# Shaping an antibody against S-adenosylhomocysteine hydrolase

The surface this antibody covers on bacterial S-adenosylhomocysteine hydrolase is mostly strand and loop. An arginine and small hydroxyl-bearing side chains lie beside nonpolar leucine, valine, alanine and proline residues.

Target sequence: MKNSKTLTTRVTERIARKRAKVLIREDFTDLGGYDQVGRILQALVRDGKLIKIGYGLYAKTRISTLNGSTVPAAPLPTLAKEALKRLGVSITPTRAEIDYQQGRSTQVPTGRLIGIQKRFNRKISFKEATINYELNTRQVPY

Starting antibody Fv: VH: EVQLVESGGGLVQPGGSLRLSCAASGFTFDAYETHWVRQAPGKGLEWVAVIDYVIGKAAYADSVKGRFTISADTSKNTAYLQMNSLRAEDTAVYYCARENSDGGPRLDYWGQGTLVTVSS VL: DIQMTQSPSSLSASVGDRVTITCRASQDISNYLAWYQQKPGKAPKLLIYSASSLQSGVPSRFSGSGSGTDFTLTISSLQPEDFATYYCQQSKNLPWTFGQGTKVEIK

Computed backbone of the complex, before any changes:
């Protein structure tokens, strides 16, 4: 009979040690099989420890002061930008962001439109909020 | 170093408007909820408003509901308090404060405050 | 709304004294209670959160206790820099509410 940490324990400890508010499937490839890790992550979503925001993308959670509900630990645009960078997708300013920054518009951008240099189509969402992409091959990445 | 700096206070007539700003630095602004708390001269602390950037919603004290609007521009790390239909009883120092909820909700950093005086 | 009642409203104490301030909530707030210190002309400073957790950088002479409706802030040996006004604050429900304050004065 061997005493070893379960895969669930190793996954949970990995999550607790990461400073990032978003987790990607690639964060766990050294710990166990893809399907086994996937089932553990889904169990954590069921338990309210994580929120799935897209395919292979999970957010850490917190409790909202406003209504007591479980919400992602950071805004969806913030999580999406972190996830995109970790997936190798270069992020650029949008036209709306450039216009606002340069004083040509007074309308504050929401951040749910993210400028990208290469096509990327993975859906990132939470409840009614969805991230959309603007392909900006002429913009310098952030 | 976590910093919050309020600005925009001043003298205003009853019925007038002001917009306060809360400029944040030294932390990830949109990962924390922002509150406004006020203190009338010689009086205690009164909670005014909160904005939660994740759910994109705000809440207000009954004394200011319908007259004040909290908002933010997260690209500038700045929160705002738009104050309309000001009354003499709104005279106070206005603080912005950061909510930390890790290990329990509390206001762990406060700005220095900005004075709003409402008088004729 | 949850009402917070502090006592005493003020007290006089000497350096080295043990000081106790109490705070009562009008309904059960579990441990969702914070304590703040405020000096004249300055912003409040967080001392204690979750009833008994000491904020980073706060001296260990400050401690908090209680749960439910009755809470206590204790300063074990009062120092010259501790003469200030102290506020409790519940964070269980909006609107967040503060006690009326306790002014600690030099005797």
């Amino acid at each position: 009979m061997k005493n070893s940490k379960t895969l669930t324990t190793r996954v949970t400890e990995r999550i607790a040690r990461k400073r990032a508010k978003v987790l990607i499937r690639e964060d766990f490839t050294d710990l166990g099989g893809y399907d086994q890790v996937g089932r553990i992550l889904q169990a954590l979503v069921r338990d309210g420890k994580l929120i799935k925001i897209g395919y292979g993308l999970y957010a850490k959670t917190r409790i909202s002061t406003l209504n007591g509900s479980t919400v992602p630990a950071a805004p969806l645009p913030t999580l999406a930008k972190e996830a995109l960078k970790r997936l190798g997708v270069s992020i650029t300013p949008t036209r709306a962001e450039i216009d606002y920054q340069q004083g040509r518009s007074t309308q504050v951008p929401t951040g749910r439109l993210i400028g990208i240099q290469k096509r990327f189509n993975r859906k990132i969402s939470f409840k009614e909020a969805t991230i959309n992409y603007e392909l900006n091959t002429r913009q310098v990445p952030y | 170093e976590v910093q919050l700096v309020e600005s925009g206070g001043g003298l205003v007539q009853p019925g007038g408007s002001l917009r306060l700003s809360c400029a944040a630095s030294g932390f990830t602004f949109d990962a924390y909820e922002t509150h406004w708390v006020r203190q009338a001269p010689g009086k205690g602390l009164e909670w005014v408003a909160v904005i939660d950037y994740v759910i994109g919603k705000a809440a207000y004290a009954d004394s200011v509901k319908g007259r004040f609007t909290i908002s933010a521009d997260t690209s500038k790390n700045t929160a705002y308090l738009q104050m309309n239909s000001l009354r003499a009883e709104d005279t106070a120092v206005y603080y912005c404060a950061r909510e930390n909820s890790d290990g329990g909700p509390r206001l762990d950093y406060w700005g220095q405050g900005t004075l709003v005086t409402v008088s004729s | 709304d949850i009402q917070m009642t502090q006592s005493p409203s003020s007290l006089s104490a000497s350096v080295g004294d043990r000081v106790t301030i109490t705070c009562r909530a009008s309904q059960d707030i579990s441990n969702y209670l914070a304590w703040y210190q405020q000096k004249p002309g300055k912003a409040p400073k967080l001392l204690i959160y979750s009833a008994s957790s000491l904020q980073s950088g706060v001296p260990s002479r400050f401690s908090g206790s209680g749960s439910g409706t009755d809470f206590t802030l204790t300063i074990s040996s009062l120092q010259p820099e501790d003469f200030a006004t102290y506020y409790c604050q519940q964070s269980k429900n909006l609107p967040w509410t503060f006690g009326q304050g306790t002014k600690v004065e030099i005797k």

All structures and binding outcomes here come from a prediction model, and none are measured. Binder residues are marked heavy or light and numbered sequentially along each chain. Each mutant makes one change to the working design, the best version so far.

## Around the second binding loops

What does heavy K57→R do to binding strength?

Result: Predicted binding strength decreases. Heavy K57, in CDR-H2, only grazes target L66, and the arginine mutant cannot be placed confidently on the target. Both side chains are positive, and so faint a contact does not explain the loss.

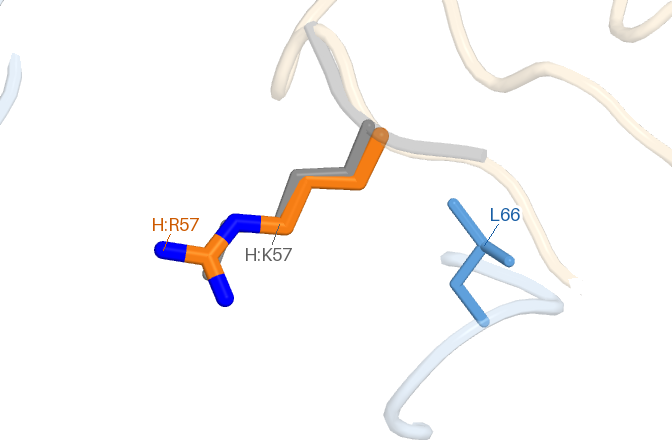
Heavy K57→R beside target L66, with the old side chain gray, the new one orange and the target blue. Each close-up shows one of several predicted models, with close polar atoms joined by dashes; the text goes by what most predictions agree on, which may be fewer bonds.

Is light S53→T a gain or a loss for binding?

Result: Seemingly neither; the prediction is a wash. Neither residue makes a steady target contact from this CDR-L2 position, so the added methyl group probably has nothing to act on. Serine stays.

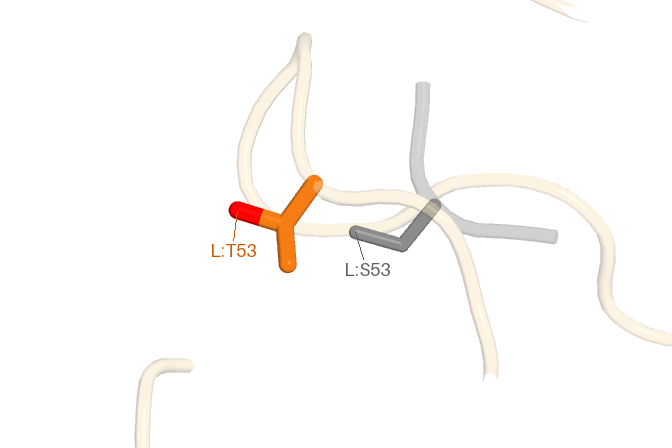
Light S53→T, with no target residue near enough to draw.

Is heavy Y53→D likely to reinforce the interaction?

Result: No, it is predicted to undermine it. This CDR-H2 tyrosine just brushes target P75, and with aspartate the binding arrangement becomes uncertain. A charge may be unwelcome beside the proline, or the aromatic ring may help shape its own loop.

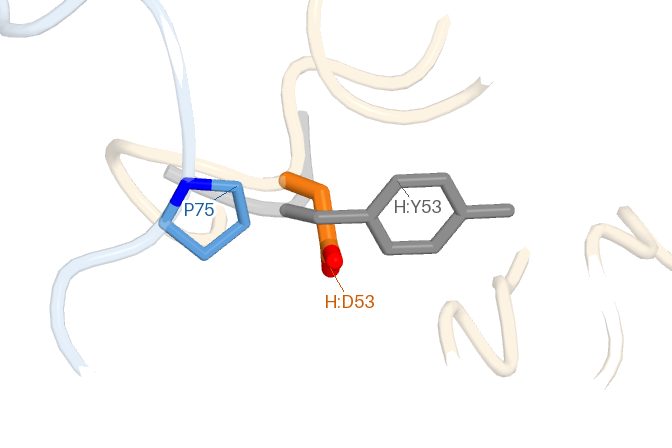
Heavy Y53→D beside target P75.

## The heavy chain's first and third loops

Does heavy S101→T make a better binder than the working design?

Result: Yes, it is predicted to be the better binder, and the change is kept. Serine at this CDR-H3 position has no steady contact, while threonine lightly touches target R62 and I63. Meanwhile, heavy E33 loses its hydrogen bond to target T65. These contacts hardly explain the gain, though the branched threonine may steady the loop.

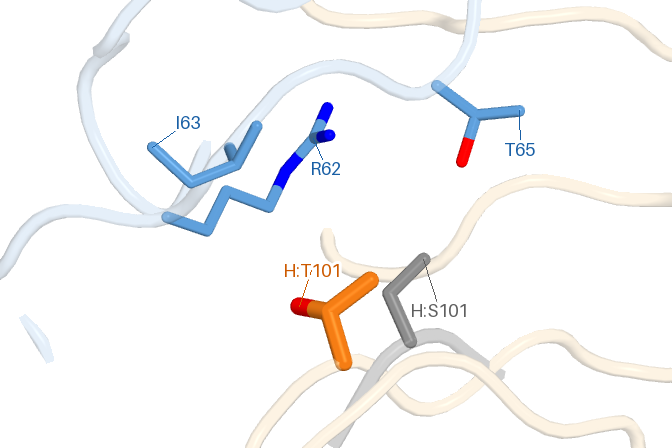
Heavy S101→T with target R62, I63 and T65.

Is heavy D30→P an improvement over the working design?

Result: Yes, a predicted improvement, and it is carried forward. The CDR-H1 aspartate rests against target P75 and hydrogen-bonds to target T78. Proline keeps only the packing. Its rigid, nonpolar ring may suit the target's proline, or restrain the loop enough to outweigh the missing bond.

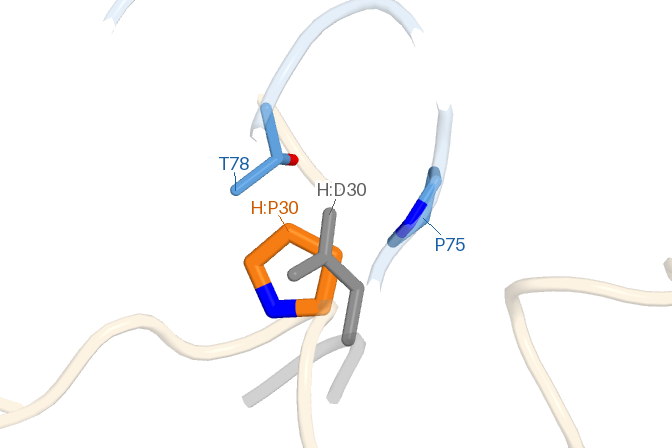
Heavy D30→P with target P75 and T78.

## Around target T65 and L66

How does heavy I55→D affect binding strength?

Result: Computed binding strength falls sharply. The CDR-H2 isoleucine lies against target L66, while the mutant finds no convincing fit. Aspartate probably fails because it replaces a hydrophobic contact with a charge that prefers water.

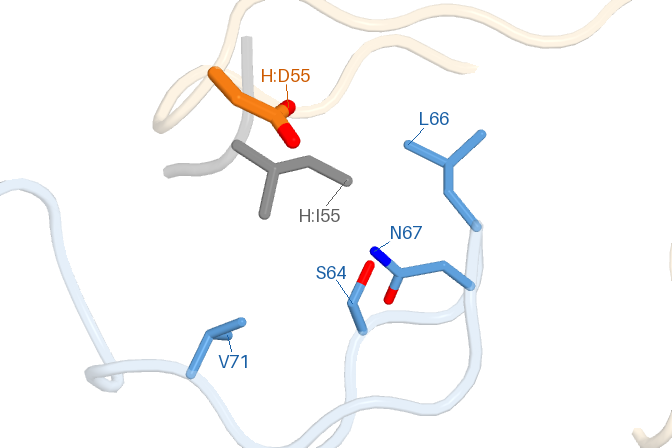
Heavy I55→D laid onto the earlier design's pose, with target S64, L66, N67 and V71.

Would you call light L94→Q a gain or a loss?

Result: Seemingly a large loss, as modelled. Leucine reaches from CDR-L3 to press against target T65 and L66. With glutamine, the complex cannot be modelled confidently, suggesting that a polar amide is a poor substitute in this packing.

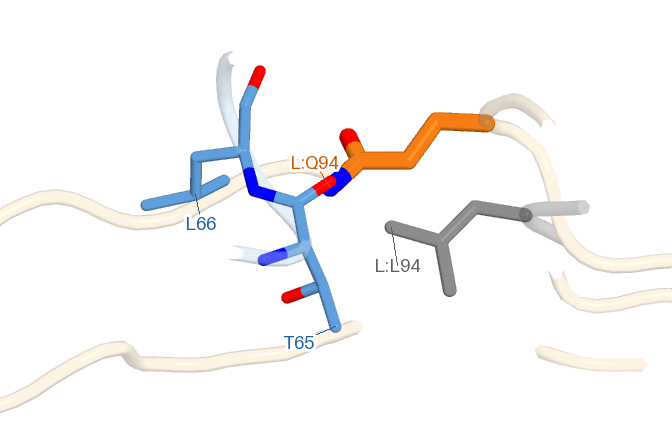
Light L94→Q with target T65 and L66.

Should we expect heavy A58→L to reinforce the interaction?

Result: No, it is predicted to undermine it severely. The CDR-H2 alanine skims target L66, and leucine leaves the binder without a reliable placement. There may be no room for the larger side chain, however well its chemistry matches.

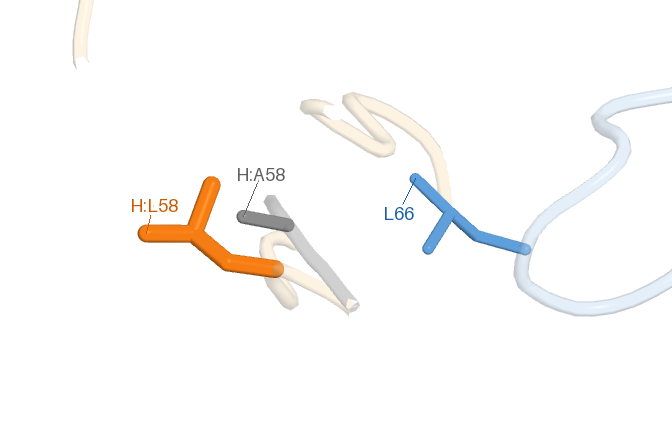
Heavy A58→L laid onto the earlier design's pose, beside target L66.

Is the heavy E99→L mutant a better binder than the working design?

Result: Yes, it is predicted to be far better, and it becomes the working design. The CDR-H3 glutamate hydrogen-bonds to target T65, which leucine only brushes. However, heavy E33 now packs against that threonine and regains its hydrogen bond to it, while light L94 stops packing there. Heavy A31 also gains a backbone hydrogen bond to target R62. Perhaps two glutamates near one threonine are too many, and removing one lets the other settle.

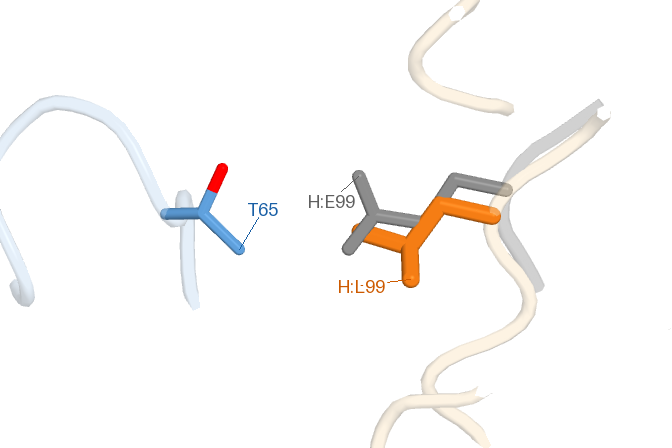
Heavy E99→L beside target T65.

## Along the target from K60 to P75

Does heavy D102→E improve on the working design?

Result: No, it is predicted to be on par, so aspartate stays. The original CDR-H3 residue has no lasting target contact. The longer glutamate just reaches target K60, apparently too loosely for the opposite charges to help.

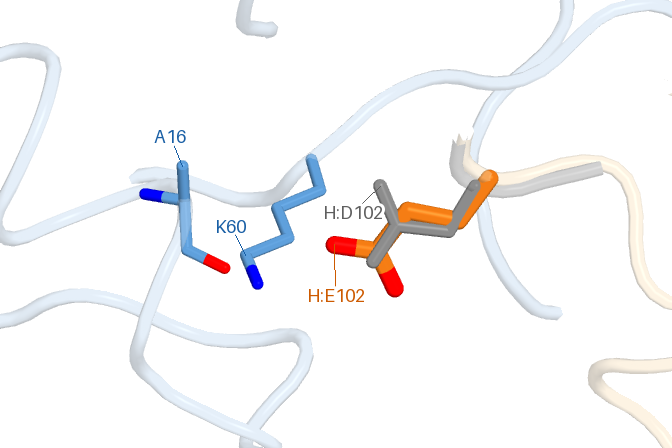
Heavy D102→E with target A16 and K60.

What happens to binding strength with heavy V54→G?

Result: Predicted binding strength drops steeply. This CDR-H2 valine nestles against target V71, P72, A74 and P75. Glycine makes only glancing contact with target R62 and P75, and heavy A31 loses its backbone hydrogen bond to that arginine. Valine seems both to cover the nonpolar patch and to keep the neighbouring loop aligned.

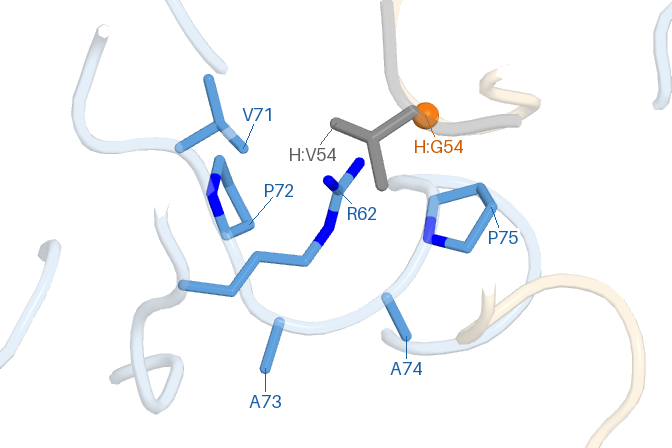
Heavy V54→G with target R62, V71, P72, A73, A74 and P75.

Does binding gain or lose from heavy D52→S?

Result: It seems to lose heavily in the prediction. From CDR-H2, aspartate forms a salt bridge with target R62, hydrogen-bonds to target S64 and lies against target L66. The serine mutant has no dependable binding arrangement. Serine can hydrogen-bond, but probably lacks the charge and reach needed here.

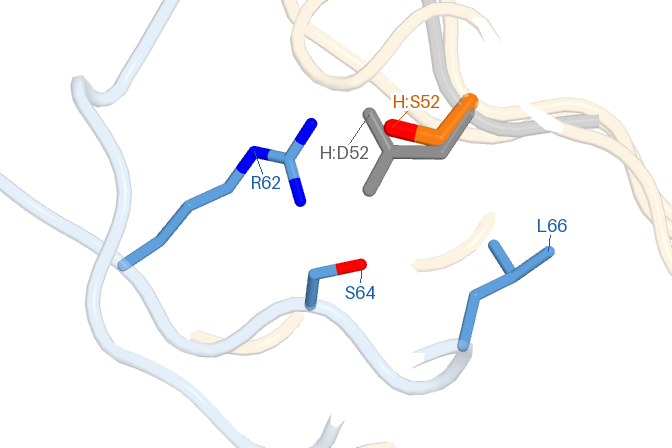
Heavy D52→S laid onto the earlier design's pose, with target R62, S64 and L66.

Is the interaction likely to be reinforced by heavy E33→L?

Result: No, it is expected to be badly undermined. This CDR-H1 glutamate forms a salt bridge with target R62 and packs against target T65, hydrogen-bonding to both the threonine's side chain and its backbone. The mutant cannot be positioned with confidence, plausibly because leucine can replace none of those polar links.

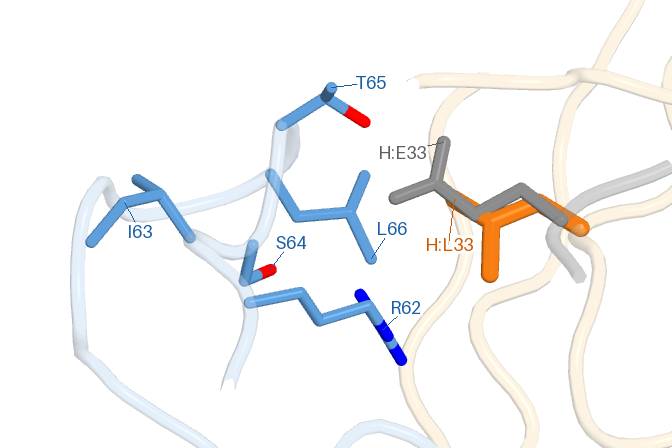
Heavy E33→L with target R62, I63, S64, T65 and L66.

Would heavy A59→L bind better than the working design?

Result: No, the two are predicted to be on par, and alanine stays. At this CDR-H2 position, leucine turns a light touch on target L66 into packing, and heavy L99 now packs against target T65. The bulk is tolerated, but the added contact brings no clear computed benefit.

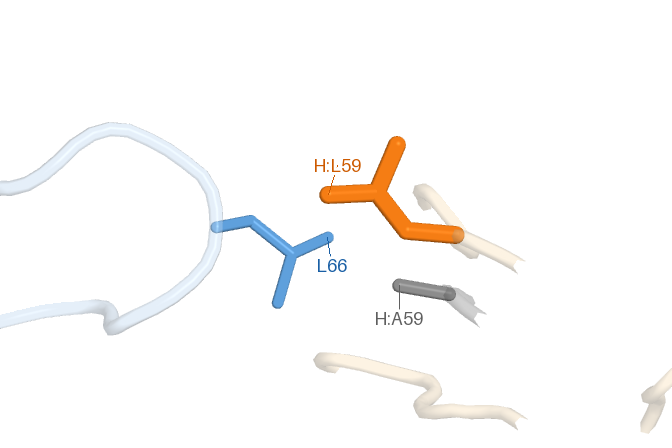
Heavy A59→L beside target L66.

Is heavy A31→G an improvement?

Result: No, it is a predicted step backward. The CDR-H1 alanine sits against target K21 and A74 and makes a backbone hydrogen bond to target R62. Glycine merely grazes target R62, A73, A74 and P75. Losing the methyl group likely removes packing and loosens the backbone.

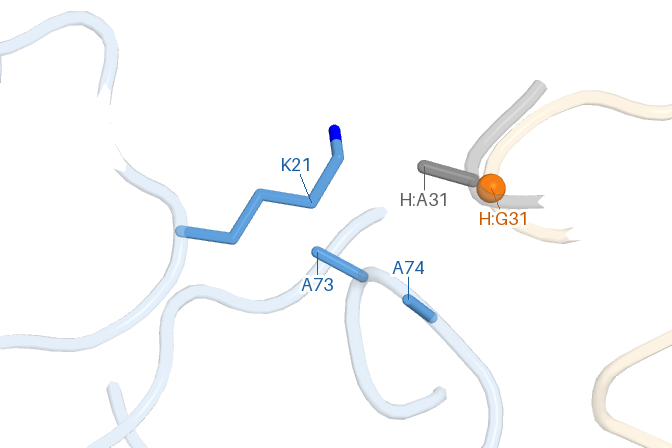
Heavy A31→G with target K21, A73 and A74.

What effect does heavy E33→R have on binding strength?

Result: Modelled binding strength decreases greatly. Where glutamate links target R62 and T65, arginine yields no trustworthy fit. Repulsion from target R62 may contribute, but since neutral leucine also fails, losing the carboxylate is the likelier shared cause.

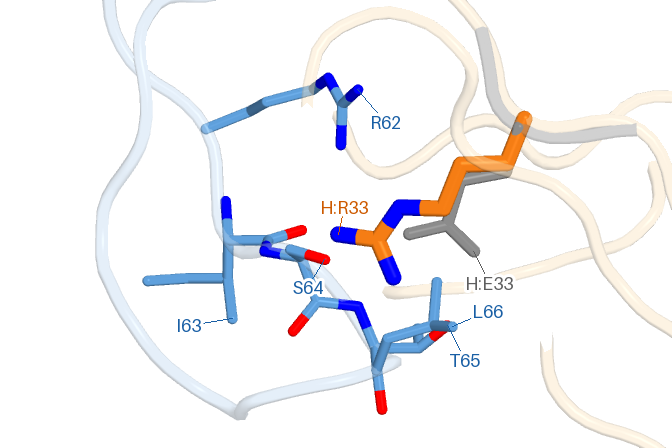
Heavy E33→R laid onto the earlier design's pose, with target R62, I63, S64, T65 and L66.

## The whole interface

The best design carries heavy S101→T, D30→P and E99→L. It is predicted to bind far better than the starting antibody, and its interface is modelled with confidence.

Final design: VH: EVQLVESGGGLVQPGGSLRLSCAASGFTFPAYETHWVRQAPGKGLEWVAVIDYVIGKAAYADSVKGRFTISADTSKNTAYLQMNSLRAEDTAVYYCARLNTDGGPRLDYWGQGTLVTVSS VL: DIQMTQSPSSLSASVGDRVTITCRASQDISNYLAWYQQKPGKAPKLLIYSASSLQSGVPSRFSGSGSGTDFTLTISSLQPEDFATYYCQQSKNLPWTFGQGTKVEIK

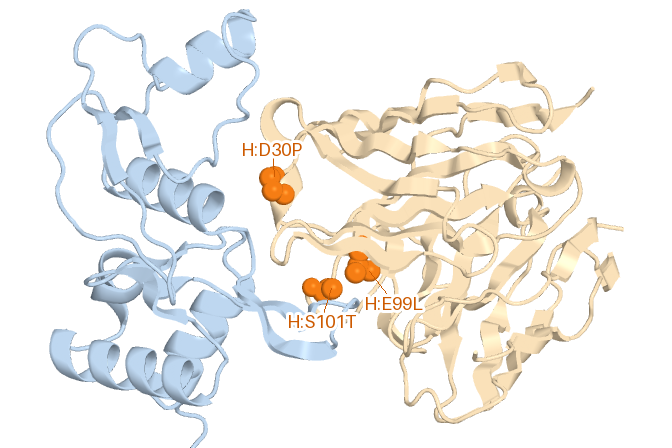
The final complex, with the target pale blue, the binder pale orange and side chains that differ from the start as orange spheres.

The predictions favor acidic side chains at heavy E33 and D52, which pair with target R62 and hydrogen-bond to target T65 and S64, respectively. Around them they favor nonpolar packing: heavy V50 and I55 against target L66, heavy V54 on the patch from target V71 to P75, and light W96 against target T65. Heavy P30 and A31 extend that cover, with the alanine adding a backbone hydrogen bond. In CDR-H3, heavy L99 is preferred to glutamate and heavy T101 to serine.

They disfavor removing either key acid, putting aspartate at heavy 53 or 55, and trimming heavy 31 or 54 to glycine. Glutamine at light 94, arginine at heavy 57 and leucine at heavy 58 also fare poorly. As modelled, this target wants negative charge aimed at its arginine, surrounded by nonpolar side chains sized to fit.